The target is a Rieske (2Fe-2S) protein from Gemmatimonadaceae, possibly a single domain of it: MHRATRRADGTAKYPIPAVDGATIDADNEVILVRTGGKVMAFALSCPHQRAMLKIKGGDTAFLCPKHKSEYRIDGEYIRGRATRSMDRRAITKDGRELVVDVDSVIQSDEDAAGWAAASVSV

The starting antibody Fv, with each chain numbered sequentially: VH: EVQLVESGGGLVQPGGSLRLSCAASGFTISYDTMHWVRQAPGKGLEWVASIDLYDDDTSYADSVKGRFTISADTSKNTAYLQMNSLRAEDTAVYYCAREETYSSSSKRPKEFGLDYWGQGTLVTVSS VL: DIQMTQSPSSLSASVGDRVTITCRASQSVYRRLAWYQQKPGKAPKLLIYSIYNLQSGVPSRFSGSRSGTDFTLTISSLQPEDFATYYCQQLLEYPLTFGQGTKVEIK

Here is the predicted structure of the unmutated complex.
């Protein structure tokens, strides 16, 4: 549902979600999550072998369908074969829109501070 | 400079075995996925096997499952392809190739592409 | 398995021509597509990763695009060194299938 055109500079723009939850823009491989007054963007790839992540019912968690790695709605690792939390994409706010760098990847085990900071307040 | 050098190819009879090596330099393989890709004479490229060296997870083409084994020795910075029960249709140039996973120095990994390839080693299976 | 169908299988072109090569996936592969160049007797060389992104050292005359499951490699002004065979590859799921190749020849 949240589909955005990839721009020439490698970014995509999204409206700020009106309610908490998760949506997937599969063409750009972006998961957009609103929770706890913040919005984050994640790579659609599971950190383990990059299988496409699925939203568990009720927007409660994410599941890797291949090896059953599981992550909280905020991207934190719960269990499974993955060795880190879900990868975040760089995100900024530009007026009433979110700007996601769809080519960026921030890994929780390589840059924990950057990973934690990759969000925007809403 | 990233380099991959294959060795171990040659002429072998059907049912025989060969072990190919892929010596890497200019990077440490323990953070990458290594692939073997083959090309039969006059034909296109065919993916054969992969090993994700972060957790040693492996994958194989159906045509080689049970006969070929991909492995690595990170102390030697080398990936291997053990080929058993060789058949005439396995005749090809075998390339090793790297797929970069993430590193601390890059926020833009070169995802979804095999960015460096070796020169290839020829395997000929004939009676 | 995901089938990757390239077209054309070959083409003849002159230096300076705009060349387009199409690769159709049998299902969506999202961003998980690469393009390679191979010259006779040589290993393939990565041109484009993740549909759009040029590998280091690849000239800007090369570009990639997508329309649904159709992927296009474009060479805006063909140069003598661009006469080669080109392959697409999907990297969504194993087996990581290649297209059959497109040979670009001198007219």
């Amino acid at each position: 549902m949240h589909r955005a055109t990839r721009r020439a500079d490698g970014t995509a723009k999204y409206p700020i979600p009106a309610v908490d939850g998760a949506t997937i823009d599969a063409d750009n491989e972006v998961i957009l999550v609103r929770t706890g007054g913040k919005v984050m963007a994640f790579a659609l790839s599971c950190p383990h072998q990059r299988a496409m992540l699925k939203i568990k019912g009720g927007d409660t968690a994410f599941l890797c369908p291949k090896h059953k790695s599981e992550y909280r709605i905020d991207g934190e690792y719960i269990r499974g074969r993955a060795t880190r939390s879900m990868d975040r994409r760089a995100i900024t706010k530009d007026g009433r829109e979110l700007v996601v760098d769809v080519d960026s990847v921030i890994q929780s085990d390589e840059d924990a501070a950057g990973w934690a900071a990759a969000s925007v307040s809403v | 400079e990233v380099q991959l050098v294959e060795s171990g190819g040659g002429l072998v009879q059907p049912g025989g075995s060969l072990r190919l090596s892929c010596a890497a330099s200019g990077f440490t393989i323990s953070y990458d996925t290594m692939h073997w890709v083959r090309q039969a004479p006059g034909k296109g490229l065919e993916w054969v096997a992969s090993i994700d060296l972060y957790d040693d997870d492996t994958s194989y083409a159906d045509s080689v499952k049970g006969r070929f084994t991909i492995s690595a020795d990170t102390s030697k910075n080398t990936a291997y392809l053990q080929m058993n029960s060789l058949r005439a249709e396995d005749t090809a140039v075998y390339y090793c190739a790297r797929e970069e996973t993430y590193s601390s120095s890059s926020k833009r990994p070169k995802e979804f592409g095999l960015d460096y390839w070796g020169q290839g080693t020829l395997v000929t299976v004939s009676s | 398995d995901i089938q990757m169908t390239q077209s054309p299988s070959s083409l003849s072109a002159s230096v300076g021509d705009r060349v387009t090569i199409t690769c159709r996936a049998s299902q969506s592969v999202y961003r998980r597509l690469a393009w390679y160049q191979q010259k006779p007797g040589k290993a393939p060389k990565l041109l484009i990763y993740s549909i759009y992104n040029l590998q280091s050292g690849v000239p800007s005359r090369f570009s990639g695009s997508r329309s649904g499951t159709d992927f296009t490699l474009t060479i805006s002004s063909l140069q003598p060194e661009d006469f080669a065979t080109y392959y697409c590859q999907q990297l969504l799921e194993y087996p990581l299938t290649f297209g059959q190749g497109t040979k670009v020849e001198i007219k």

The structures and binding changes described here are a prediction model's assessment of each variant, not measurements.

Heavy K107→Y/F112→E with light Y30→V/R31→F ranks far lower than the starting design, which is the initial reference. The variant has no reliable pose, so only the old contacts offer clues. Heavy F112 lies against target R50, light Y30 covers target A26, E29 and M52, and light R31 forms a salt bridge with target D103. Phenylalanine cannot supply that charge, although any of the mutations could contribute.

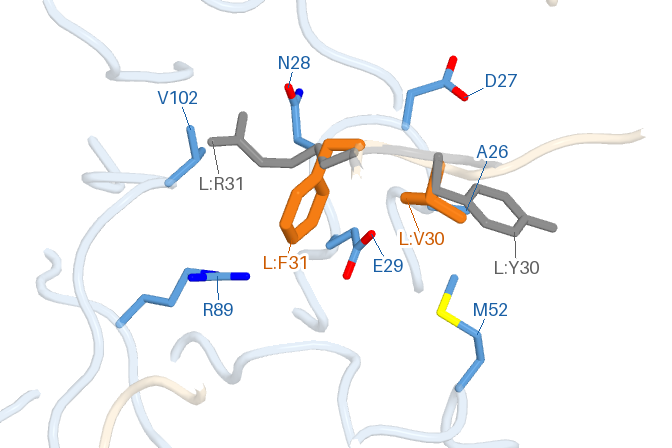
Light R31→F/Y30→V, overlaid on the reference pose near target E29, M52 and V102, with old side chains gray, new ones orange and target residues blue. These views use one predicted model apiece and draw its polar contacts as dashes; some don't hold up in repeat predictions, and the text doesn't count them.

Heavy D57→Y/K107→Q is predicted to bind much worse, again without a dependable pose. In the reference, heavy D57 only grazes target Q49 and H67, and heavy K107 grazes target S104 and V105. Such faint contacts do not explain the result.

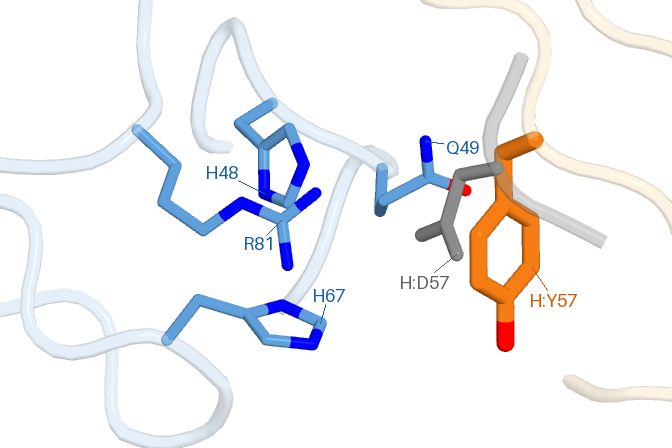
Heavy D57→Y near target H48, Q49, H67 and R81.

Heavy T101→A with light N53→F is predicted to improve binding and becomes the reference. In CDR-L2, the asparagine only brushes target R6 and D103, whereas the broader phenylalanine rests against D103. Heavy A101 comes just within reach of target R50, and heavy D55 gains contact with target H67. Added packing may help, but the two mutations cannot be credited separately.

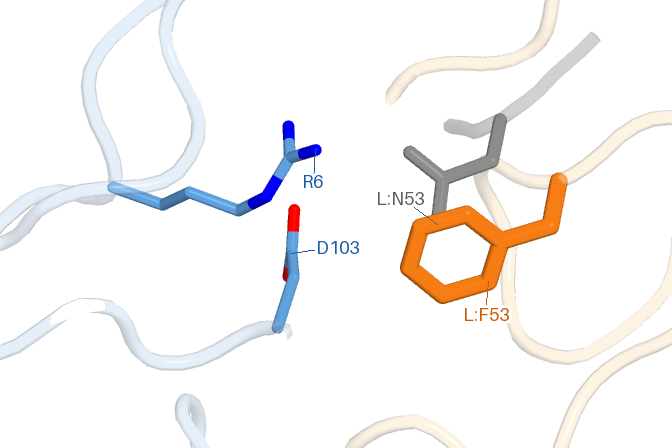
Light N53→F beside target R6 and D103.

Heavy Y54→N/A101→W/S104→Y with light R31→S is strongly disfavored by the calculation. The tryptophan packs against target S45, Q49 and R50, but the pose shifts. Heavy N54 keeps little of the tyrosine's contact with target H48 and none with R81, and light S31 gives up the salt bridge to target D103. Heavy D55 also lets go of target H67. The new bulk in CDR-H3 apparently cannot offset these losses.

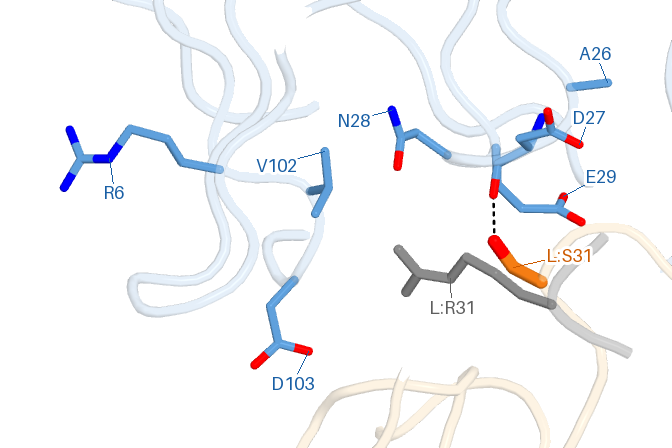
Light R31→S near target E29, V102 and D103.

Heavy Y31→D/A101→G/Y102→G/R108→K ranks higher and is carried forward. In CDR-H3, heavy G102 trades the tyrosine's packing on target S45, C46, P47 and R50 for a backbone-to-backbone hydrogen bond with target H48 and a backbone bond to target R84. Heavy K108 lies against target V105, where the arginine contacts D103, and heavy E111 replaces heavy E99 as the salt-bridge partner of target R50. Two adjacent glycines plausibly let the main chain settle closer, though neither is tested alone.

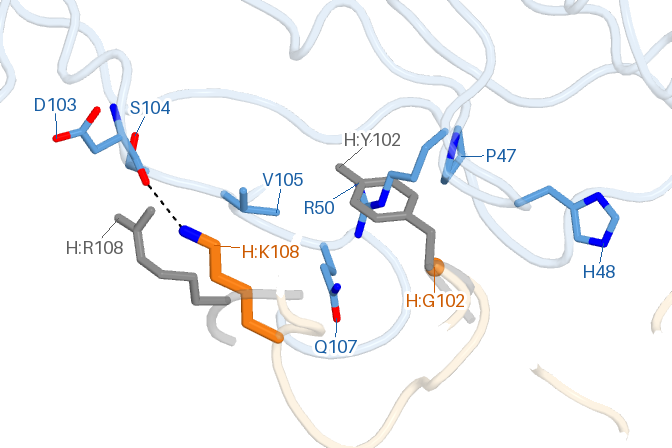
Heavy Y102→G/R108→K near target P47, H48, R50, D103 and V105.

Heavy D52→N/D57→F with light R31→G/F53→I is predicted to weaken binding greatly, and the model finds no convincing pose. In the reference, heavy D52 pairs with target K66 and hydrogen-bonds to target H67, while light R31 pairs with target D103. Neutralizing both removes a salt bridge from each chain, a likely part of the cost.

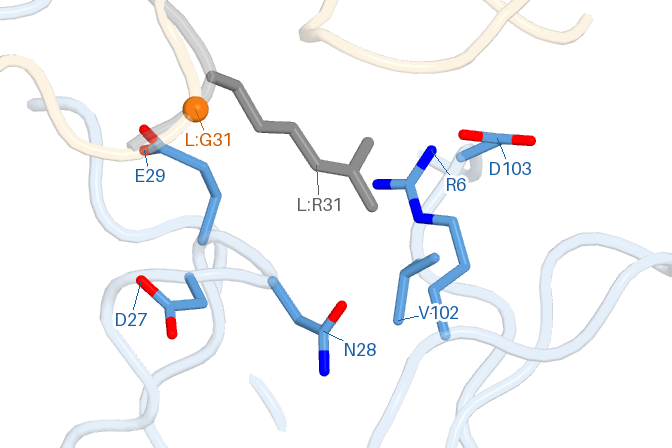
Light R31→G near target N28, E29, V102 and D103.

Heavy G102→Y/S105→L/K108→R with light Y30→F ranks lower. The restored tyrosine packs on target R50 and R84 and hydrogen-bonds to D87, but the glycine's backbone bonds disappear. Heavy R108 loses the packing on target V105, while light F30 keeps the same neighbors as the tyrosine. This fits the idea that close backbone approach at heavy 102 is worth more than a large side chain.

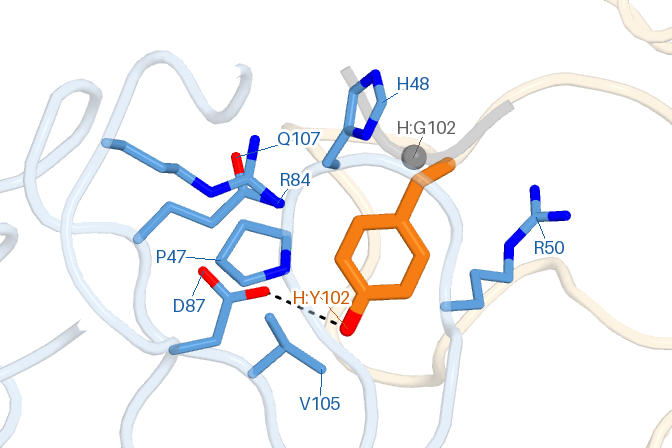
Heavy G102→Y near target H48, R50, R84 and D87.

For heavy D55→N/D57→W/S106→N with light Y52→I, predicted binding is far worse and the pose is unresolved. The mutations alter heavy D55, which hydrogen-bonds to target H67, and remove the light Y52 ring from target R6. They also strip two negative charges from CDR-H2 near target K66, which may weaken attraction to that basic patch.

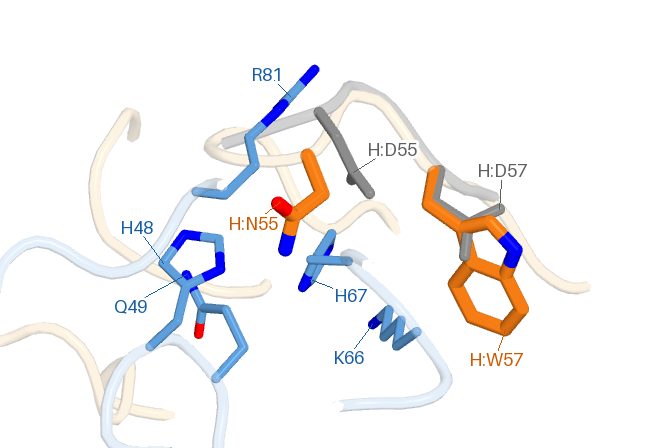
Heavy D55→N/D57→W, overlaid on the reference pose near target Q49, K66 and H67.

The calculation strongly disfavors heavy T33→Y/K108→F with light R31→N/Y52→Q, giving no trustworthy pose. Asparagine at light 31 lacks the charge to pair with target D103, and glutamine at light 52 offers target R6 no aromatic face. Both are plausible losses, though the new heavy-chain rings may also interfere.

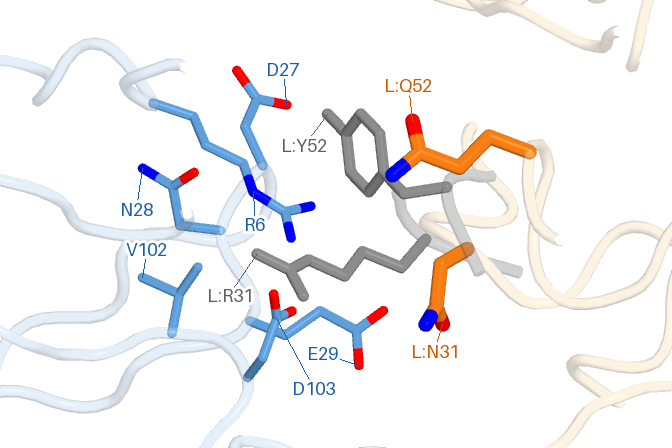
Light R31→N/Y52→Q near target R6, E29 and D103.

Heavy S103→D/P109→R with light S28→G/Y30→I is predicted to impair binding. Heavy D103 preserves the serine's backbone bond to target H48, but neighboring heavy G102 loses its bond to target R84. In CDR-L1, I30 still touches target A26 and E29 without reaching M52, and G28 loses a faint contact with target D27. The cost may be spread over several small losses.

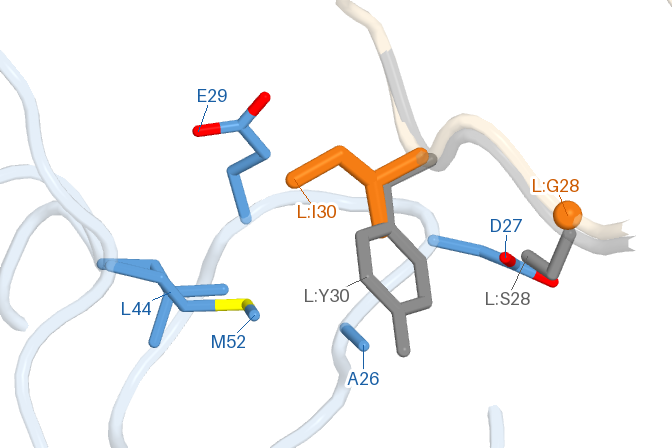
Light Y30→I/S28→G near target A26, D27, E29 and M52.

Heavy D52→S/S103→R with light F53→I/L92→A also ranks below the reference. Heavy S52 hydrogen-bonds to target Q49, leaving heavy D57 to take over the salt bridge with target K66, and light I53 still packs on target D103. With arginine at heavy 103, both that position and heavy G102 lose their backbone bonds to target H48, again suggesting that this close approach matters.

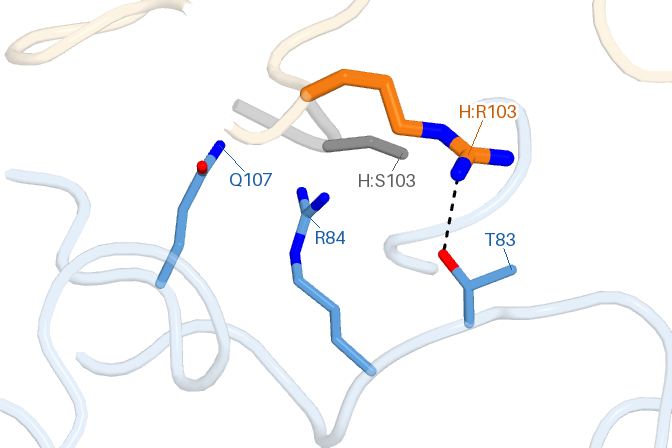
Heavy S103→R near target T83, R84 and Q107, with the reference overlaid on the new pose.

Heavy D57→E/S105→R/K108→Y with light R31→Y is predicted to impair binding severely, and no pose can be assigned with confidence. Heavy E57 keeps the negative charge, but heavy K108, which lies against target V105, is replaced. Tyrosine at light 31 cannot reproduce the salt bridge to target D103, a loss shared with several earlier low-ranking variants.

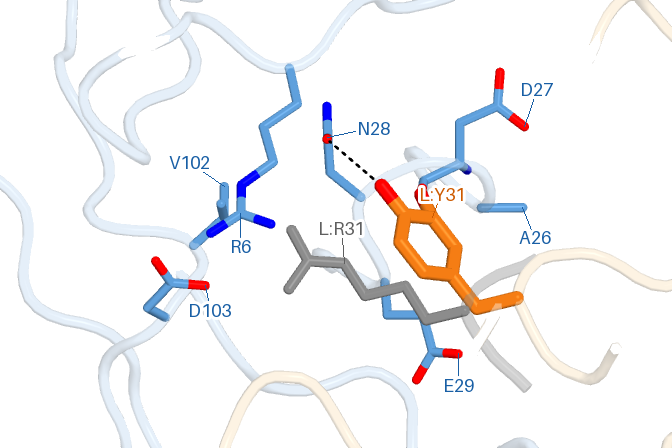
Light R31→Y near target N28, E29, V102 and D103.

Heavy E111→K/F112→P ranks far lower and has no reliable pose. Both original residues lie against target R50, with the glutamate forming a salt bridge. Lysine would bring a like charge toward that arginine, and proline could distort the base of CDR-H3.

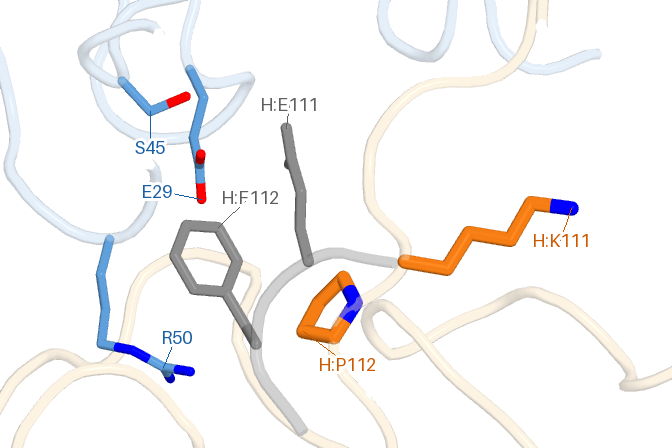
Heavy F112→P/E111→K near target E29, S45 and R50.

Heavy S104→R/E111→P/F112→N with light Y30→N leaves predicted binding essentially unchanged, and the reference stays. Heavy P111 and N112 keep only glancing contact with target R50, and light N30 does not reach target M52. Heavy R104 gains a salt bridge with target D109, which may compensate. Thus the original side chains at heavy 111, heavy 112 and light 30 are not indispensable in the model.

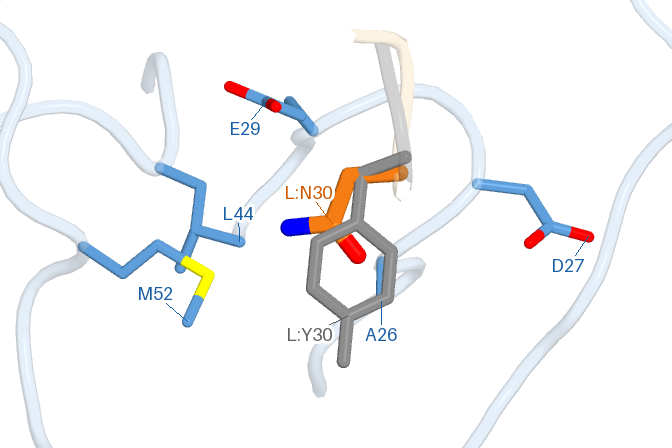
Light Y30→N near target A26, E29 and M52.

Heavy D55→N/S104→D/E111→D with light R31→Y is predicted to bind much worse. Light Y31 keeps the backbone bond to target E29 but loses the D103 salt bridge, and heavy N55 no longer hydrogen-bonds to target H67. Heavy D111 bonds to target R50 only through the backbone, although heavy E99 resumes the salt bridge there. The unreplaced bonds to target D103 and H67 are therefore the likelier costs.

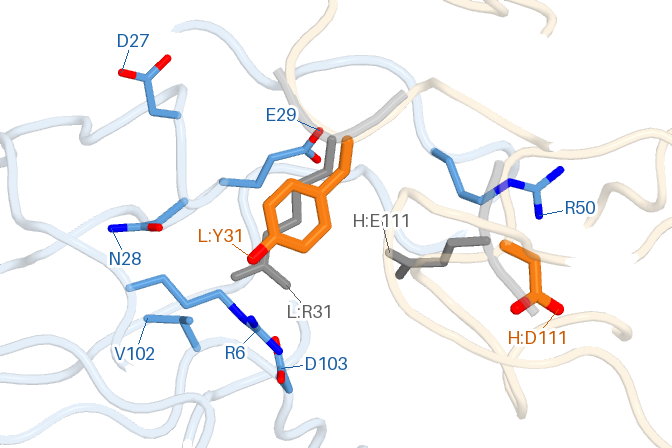
Light R31→Y and heavy E111→D near target E29, R50 and D103.

Heavy Y54→I/S106→N with light Y30→W/F53→I falls far below the reference in rank. Heavy I54 still contacts target H48 and makes a backbone bond to R81, while light W30 and I53 keep their predecessors' partners. Light R31 and R32 lose their packing on target V102 and M52, respectively, but these modest changes do not explain so large a drop.

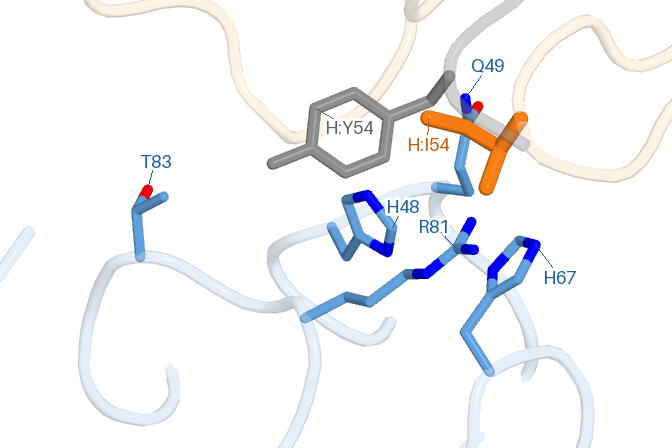
Heavy Y54→I near target H48, Q49 and R81.

Heavy D56→G/E100→P/K107→S/E111→I is predicted to strengthen binding and becomes the reference. Heavy G56, P100 and I111 make no stable target contact, and heavy S107 just brushes target V105. Heavy E99 takes over the target R50 salt bridge from heavy E111, and heavy D57 gains one with target K66. The benefit may be indirect, with glycine and proline reshaping the loops so that existing acids meet their partners.

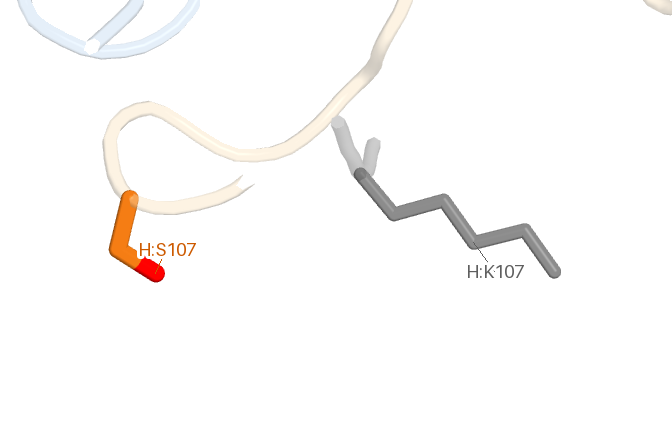
Heavy K107→S, with the previous reference overlaid on the new pose and no target residue close enough to draw.

This variant is the best overall, ranking far above the start with a confidently predicted interface. It carries heavy Y31→D/D56→G/E100→P/T101→G/Y102→G/K107→S/R108→K/E111→I and light N53→F: VH: EVQLVESGGGLVQPGGSLRLSCAASGFTISDDTMHWVRQAPGKGLEWVASIDLYDGDTSYADSVKGRFTISADTSKNTAYLQMNSLRAEDTAVYYCAREPGGSSSSSKPKIFGLDYWGQGTLVTVSS VL: DIQMTQSPSSLSASVGDRVTITCRASQSVYRRLAWYQQKPGKAPKLLIYSIYFLQSGVPSRFSGSRSGTDFTLTISSLQPEDFATYYCQQLLEYPLTFGQGTKVEIK

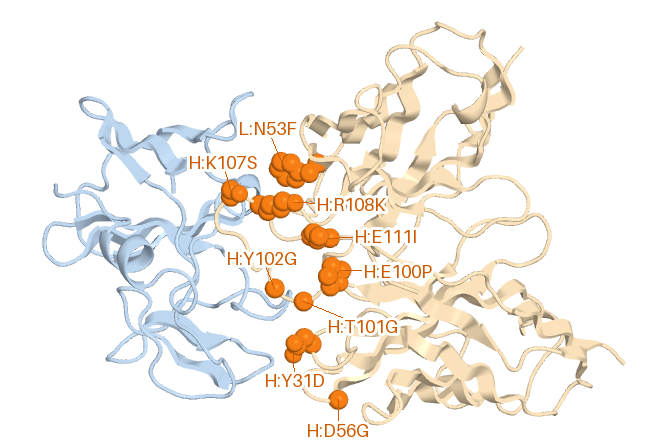
The final complex, with the target pale blue, the binder pale orange and side chains that differ from the start as orange spheres.

Although no mutation is tested alone, the predictions favor a binder with opposite charges on its two sides. On the heavy chain, acids meet the target's basic and polar residues: D52 and D57 pair with target K66, D55 bonds to target H67, and E99 pairs with target R50. On the light chain, arginines meet the target's acids: R31 pairs with target D103, R32 pairs with target E29, and framework R66 contacts target D27.

Around these charges, the predictions favor aromatic rings at heavy 54 against target H67 and R81, light 52 against target R6, and light 53 against target D103. Light Y30 and heavy F112 add packing but appear more replaceable. CDR-H3 does best with small residues at heavy 101 to 103 and with backbone bonds from heavy G102 to target H48 and from heavy S106 to target V105.

The predictions argue most consistently against replacing light R31 or heavy D57, since every variant that does so ranks far lower. They also discourage neutralizing heavy D52 or D55, crowding heavy 101 to 103 with large side chains, and placing lysine at heavy 111, next to target R50.